Biochemist: How does a small helical protein grip a surface that mixes oily side chains, which favor burial, with charged ones, which are costly to pull out of water?

Structural biologist: That is the problem posed by our target, a polymerase beta nucleotidyltransferase domain-containing protein from Puniceicoccales, possibly just one domain of it. All structures and binding outcomes here are computational predictions, not experimental measurements.

Biochemist: The target sequence is: MSFPKLSNFFEQQSDVCVAFLFGSRARGEAKASDWDFAVCFNGMPGSRLDDLARLERLRAALASVLSSREDCIDLVDLKRAPLNLCITVAEEGEILKGAETLELFRFYQRAWSLQEEFHFRKVNGL

The 66-residue starting binder is: MPPLDDDDDDDELDEKLDEAQFILDYFDYFFRKYPGYSGKFSKFYEYLKEVFEKFKKKRNERKKKK

The two are predicted to dock like this:
Amino acid sequence: MSFPKLSNFFEQQSDVCVAFLFGSRARGEAKASDWDFAVCFNGMPGSRLDDLARLERLRAALASVLSSREDCIDLVDLKRAPLNLCITVAEEGEILKGAETLELFRFYQRAWSLQEEFHFRKVNGL
Amino acid sequence: MPPLDDDDDDDELDEKLDEAQFILDYFDYFFRKYPGYSGKFSKFYEYLKEVFEKFKKKRNERKKKK
């Protein structure tokens, strides 16, 4: 599935190094109403409030590009996301930005390292 | 972090290639340790191997131009 409008949007977001579409629209579901995006920001991490502000600016901009309501846009910061969400994005995400980048490798490594730790704990009753 | 590109000097490209290789070696180790996962996740792994070969080709082309 191809989303050139969204890829072009993220290419203009200089502070975003990796972006995914995931959820029902990445799976190609015909009746999807919500948009699920996940991003990695580049540069130095800000405070939690600064990071939230970056997400809110992106969500508003995505709503405008998609002619959608802001409350129909879910946007996740992958460097702060819980394991299950990182794995979901890794398994089903459609790459919108960051193809052929080292940051993409780093995201997948992080997701699999967390998956390995979870598997170890499950097997050992931790 | 930007993609591997013409703005990187040779040392920066080498460092990025080393990290990408290390990450692929980690996945090789992971899938040997947990073979049940390899079929489920092989799509991204094959993609990353393809991308890594493109990184190596780009680096080799820059060496030949020098």

What happens with F27W, in the binder's first helix?

Structural biologist: It scores below the start, which remains the incumbent. Neither design has a reliable placement on the target, so there are no contacts to explain why the larger ring fares worse.

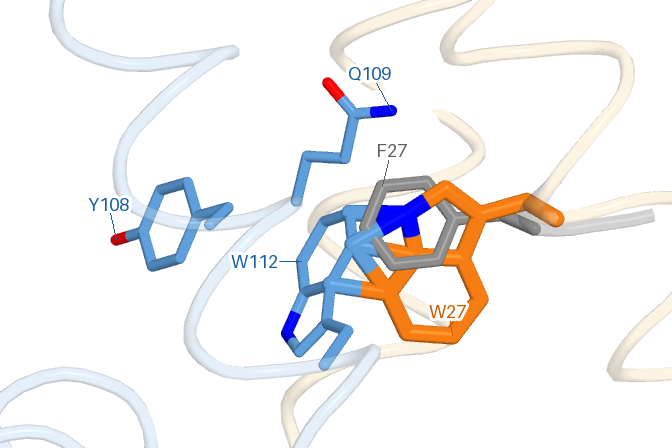
F27W near target Tyr108, Gln109 and Trp112, with the old side chain gray, the new one orange and target residues blue. Each close-up shows one of several predicted models, with close polar atoms joined by dashes; the description keeps to bonds found in a majority of the models.

Biochemist: And I23V, in the same helix?

Structural biologist: That swap is computed to be unfavorable and is dropped. Valine keeps the branching but loses a carbon. With the binding mode still uncertain, I cannot say what that carbon touches.

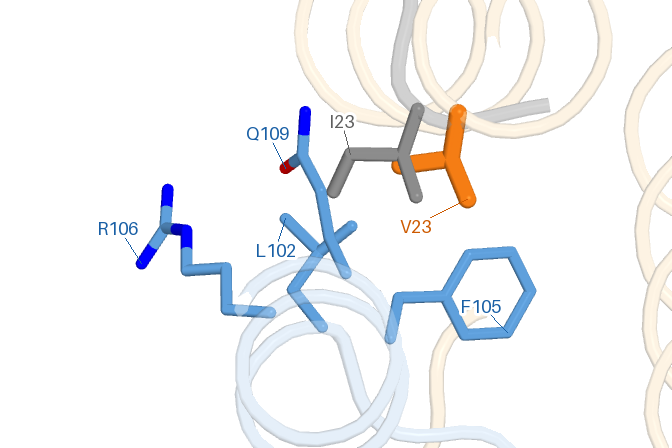
I23V with target Leu102, Phe105, Arg106 and Gln109.

Biochemist: What about L48Y, in the second helix?

Structural biologist: It is predicted to diminish binding, so leucine stays. Tyrosine brings a broad ring and a hydroxyl, but no trustworthy arrangement of the complex emerges.

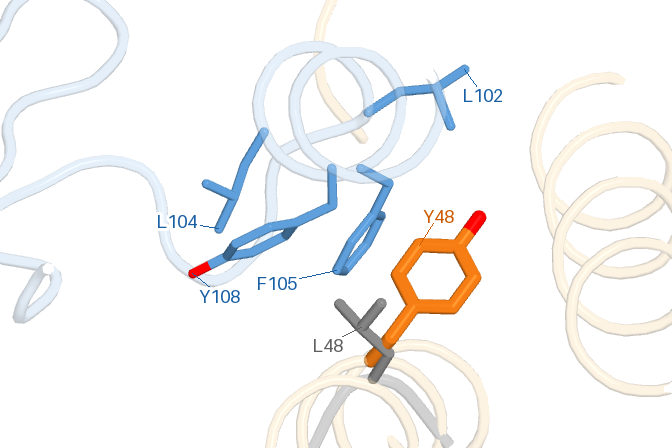
L48Y alongside target Leu102, Leu104, Phe105 and Tyr108.

Biochemist: How does L48H compare?

Structural biologist: It also scores below the incumbent. Histidine offers a smaller, more polar ring, and the docking remains unresolved.

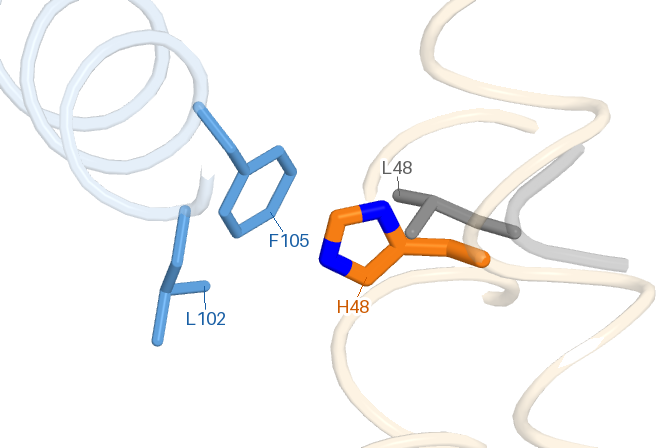
L48H in an overlay of the two binders, with target Leu102 and Phe105.

Biochemist: And L48K?

Structural biologist: Lysine is expected to hurt too, and leaves the placement in doubt. All three replacements add polar atoms, so this position may prefer pure hydrocarbon, though no contacts back that inference here.

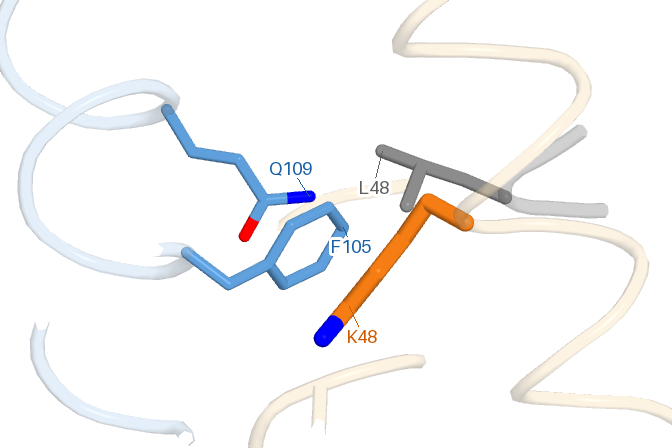
L48K with the binders superimposed, beside target Phe105 and Gln109.

Biochemist: What does V51M do, a turn along that helix?

Structural biologist: The modelled interface deteriorates, and the start remains the incumbent. Methionine is longer and more flexible than valine, but without a dependable pose the cause is unclear.

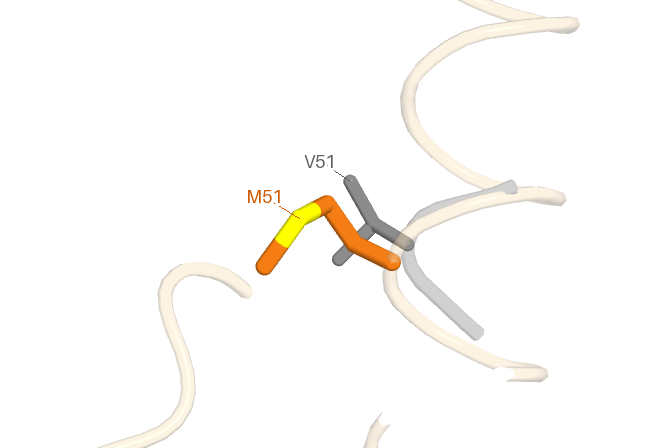
V51M in an overlay, with no target residue near enough to be drawn.

Biochemist: Back in the first helix, how does Y26I fare?

Structural biologist: It is computed to be unfavorable, so tyrosine stays. Isoleucine gives up both the ring and the hydroxyl, and I cannot tell which matters while the binder has no settled position.

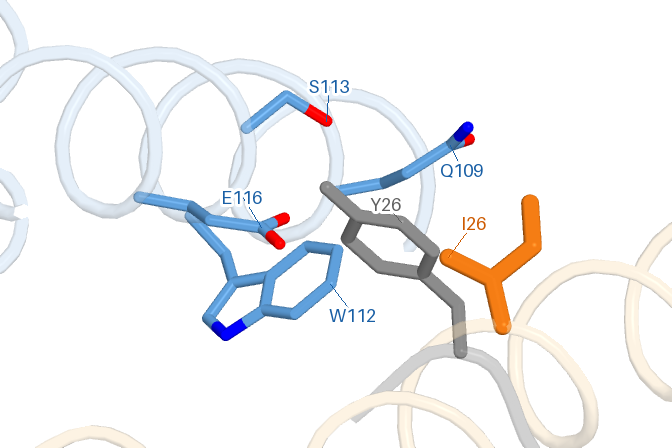
Y26I near target Gln109, Trp112, Ser113 and Glu116.

Biochemist: What about F44L, in the second helix?

Structural biologist: It is predicted to boost binding and becomes the incumbent. Where the phenylalanine version has no credible placement, this one does, with binder Leu44 resting against target Tyr108 and Trp112. Leucine keeps the hydrophobic character in a smaller shape, which may fit more easily beside those bulky rings.

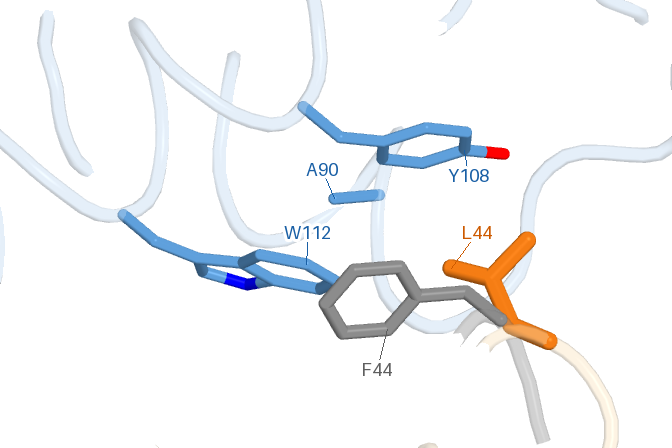
F44L with target Ala90, Tyr108 and Trp112.

Biochemist: On that background, what comes of E19I, in the first helix?

Structural biologist: The modelled interface improves, and the swap is carried forward. Binder Glu19 lies against target Leu102 and forms a salt bridge with Arg106. With isoleucine the binder shifts, and the new side chain meets target Phe105, Arg106 and Gln109.

Binder Glu15 takes over both of the glutamate's contacts, and binder Lys16 gains a hydrogen bond to the backbone of target Glu100. Binder Ile23 loses its contacts with the trio that Ile19 now covers. The benefit plausibly comes from putting hydrocarbon against an aromatic ring while a neighbor preserves the charge pair.

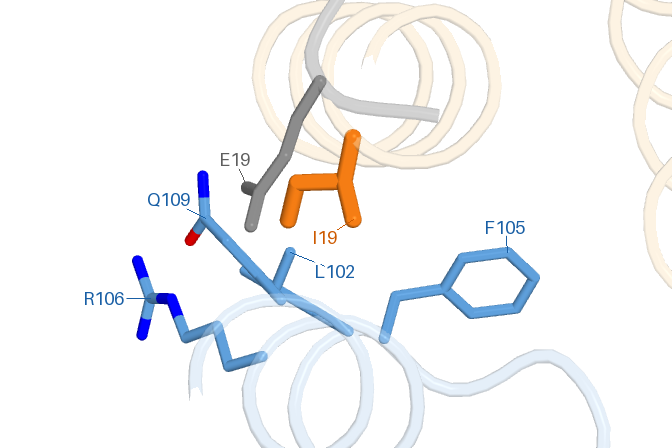
E19I with the binders overlaid, near target Leu102, Phe105, Arg106 and Gln109.

Biochemist: How does Y34L fare, in the loop between the helices?

Structural biologist: It scores far below the incumbent and is discarded. Binder Tyr34 touches target Val123, whereas the leucine variant cannot be placed reliably at all. That modest contact hardly explains so large a drop. The tyrosine might also help shape the loop.

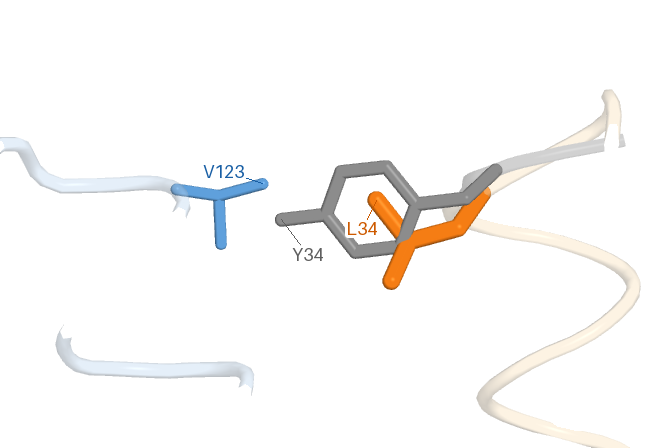
Y34L superimposed on the earlier complex, beside target Val123.

Biochemist: And K16Y, in the first helix?

Structural biologist: It is predicted to diminish binding sharply, so lysine stays. Binder Lys16 lies along target Leu102 and Phe105 and hydrogen-bonds to the backbone of Glu100. With tyrosine, the binding mode becomes uncertain. A flexible carbon chain tipped with an amine can serve both oily and polar partners, which a rigid ring probably cannot manage in the same space.

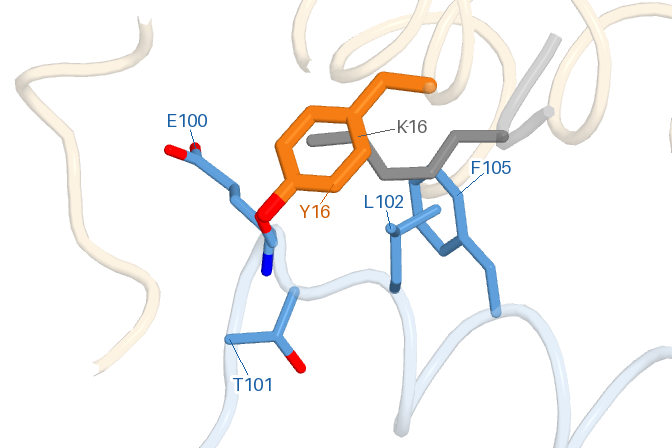
K16Y among target Glu100, Thr101, Leu102 and Phe105.

Biochemist: What happens with Y26R?

Structural biologist: That swap is computed to be strongly favorable and gives a new incumbent. Binder Tyr26 sits against target Trp112 and Glu116. Arginine keeps both contacts and adds a salt bridge to Glu116.

Nearby, binder Phe30 gains contact with those same residues, and binder Ile23 with target Gln109. Some packing goes: binder Phe41 leaves target Ile87, binder Leu44 leaves Trp112, and binder Leu48 leaves Tyr108. I infer that position 26 rewards reach and a polar tip, ideally a positive one. That would fit the earlier setback with short, nonpolar isoleucine, albeit on a different background.

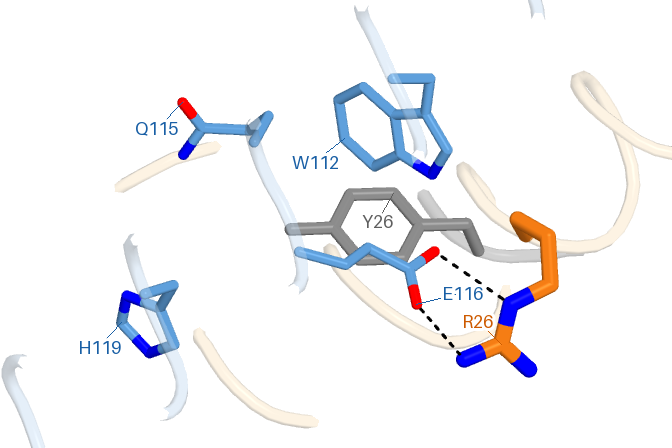
Y26R with target Trp112, Gln115, Glu116 and His119.

Biochemist: What does I23W do, one turn back?

Structural biologist: The modelled interface deteriorates badly, and isoleucine is retained. Binder Ile23 nestles against target Tyr108 and Gln109. Tryptophan keeps Gln109 but trades Tyr108 for Trp112 and Ser113.

Binder Tyr37 picks up target Trp112 and binder Tyr47 picks up Phe105, while binder Ile19 loses Arg106 and binder Ala20 loses Phe105. The big ring may disturb how the first helix seats. Since valine also scores lower, this position seems particular about size.

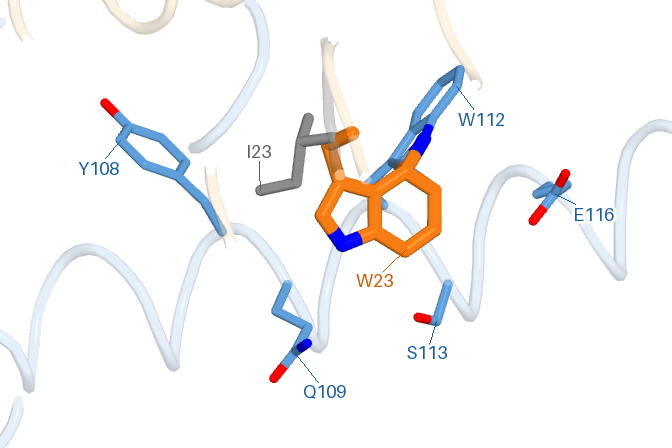
I23W near target Tyr108, Gln109, Trp112, Ser113 and Glu116.

Biochemist: And F55M, in the second helix?

Structural biologist: Predicted binding is essentially unchanged, so the incumbent stands. Binder Phe55 touches target Glu100 and Phe105, and methionine keeps only Phe105. Hydrophobic cover for that ring appears to be enough, aromatic or not.

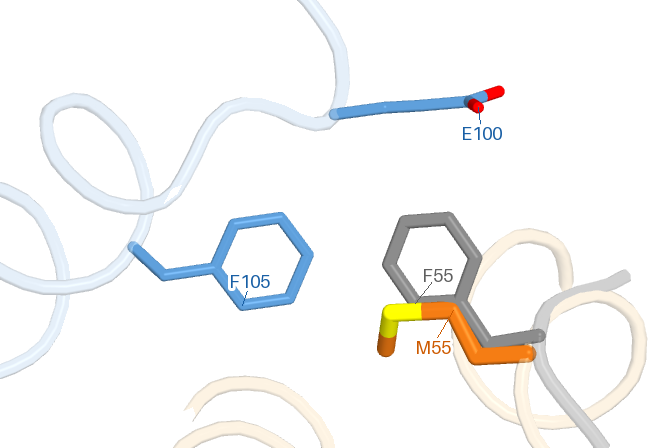
F55M beside target Glu100 and Phe105.

Biochemist: What about F55Y?

Structural biologist: It is expected to hurt, and phenylalanine stays. Tyrosine preserves both packing contacts and adds hydrogen bonding to target Glu100, backbone included. Elsewhere, binder Phe22 reaches target Gln109 and binder Lys40 forms a salt bridge with Glu91, while binder Ala20 loses Phe105.

These contacts do not readily explain the decline. Perhaps the hydroxyl costs more to remove from water than its bonds repay, a cost that phenylalanine and methionine avoid.

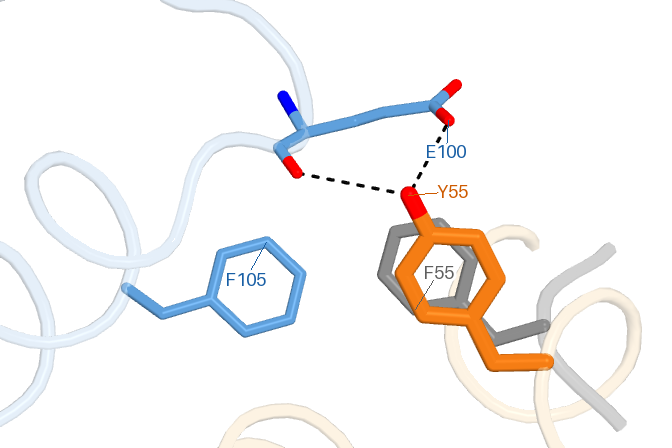
F55Y beside target Glu100 and Phe105.

Biochemist: How does K40R, in the loop, turn out?

Structural biologist: It scores above the incumbent and is kept. Binder Lys40 merely lies against target Glu91, whereas arginine also makes a salt bridge. Its neighbor Phe41 regains target Ile87 and hydrogen-bonds through its own backbone to Glu91. Binder Tyr47 gains target Phe105, though binder Ile23 loses Gln109.

The charge stays the same, so the gain probably reflects geometry. Arginine's longer reach and flat guanidinium group suit a carboxylate and may help seat the loop.

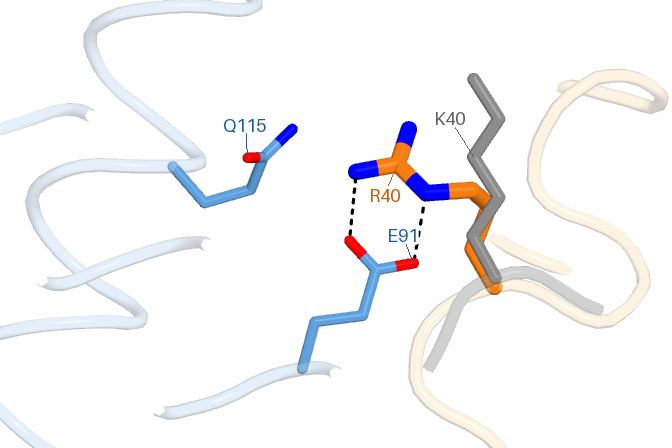
K40R with target Glu91 and Gln115.

Biochemist: Which design comes out best overall?

Structural biologist: The one from that round, carrying F44L, E19I, Y26R and K40R. It scores far above the start and has a confidently predicted interface. Its sequence is: MPPLDDDDDDDELDEKLDIAQFILDRFDYFFRKYPGYSGRFSKLYEYLKEVFEKFKKKRNERKKKK

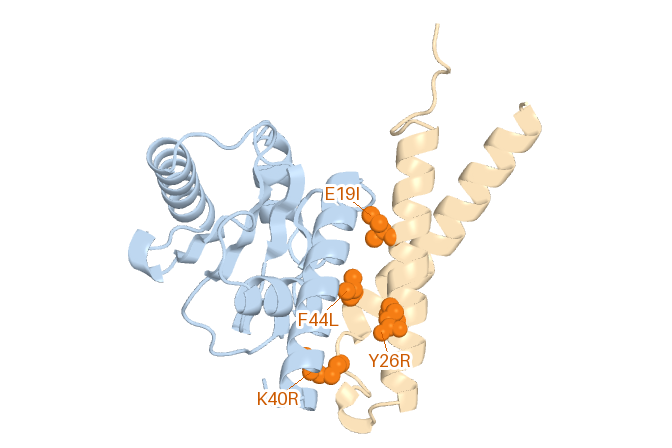
The whole final complex, with the target pale blue, the binder pale orange and side chains that differ from the start as orange spheres.

Biochemist: So what does this target want from a binder?

Structural biologist: The predictions favor hydrophobic cover for its helical aromatic strip. Binder Ile19, Ala20, Leu48, Val51 and Phe55 gather around target Phe105. Binder Ile23, Leu44 and Tyr47 cover Tyr108, while binder Ile23, Phe27, Phe30 and Phe41 meet Trp112. Medium-sized aliphatic side chains are preferred at 19, 23, 44 and 48, and position 55 accepts phenylalanine or methionine.

Around that strip, the models favor complementary charges: binder Arg26 with target Glu116, and binder Arg40 with Glu91. Binder Glu15, Lys43 and Lys54 also pair with target Arg106, Glu94 and Glu100, respectively, though no swap tests them. Binder Lys16, bonded to the target backbone, and Tyr34, now against target His119, both look worth keeping.

The predictions discourage tryptophan at 23 or 27, valine at 23, isoleucine at 26, methionine at 51, and polar groups at 48 or 55. The largest computed penalties come from putting a ring at 16 or 23, or trading the one at 34 for leucine.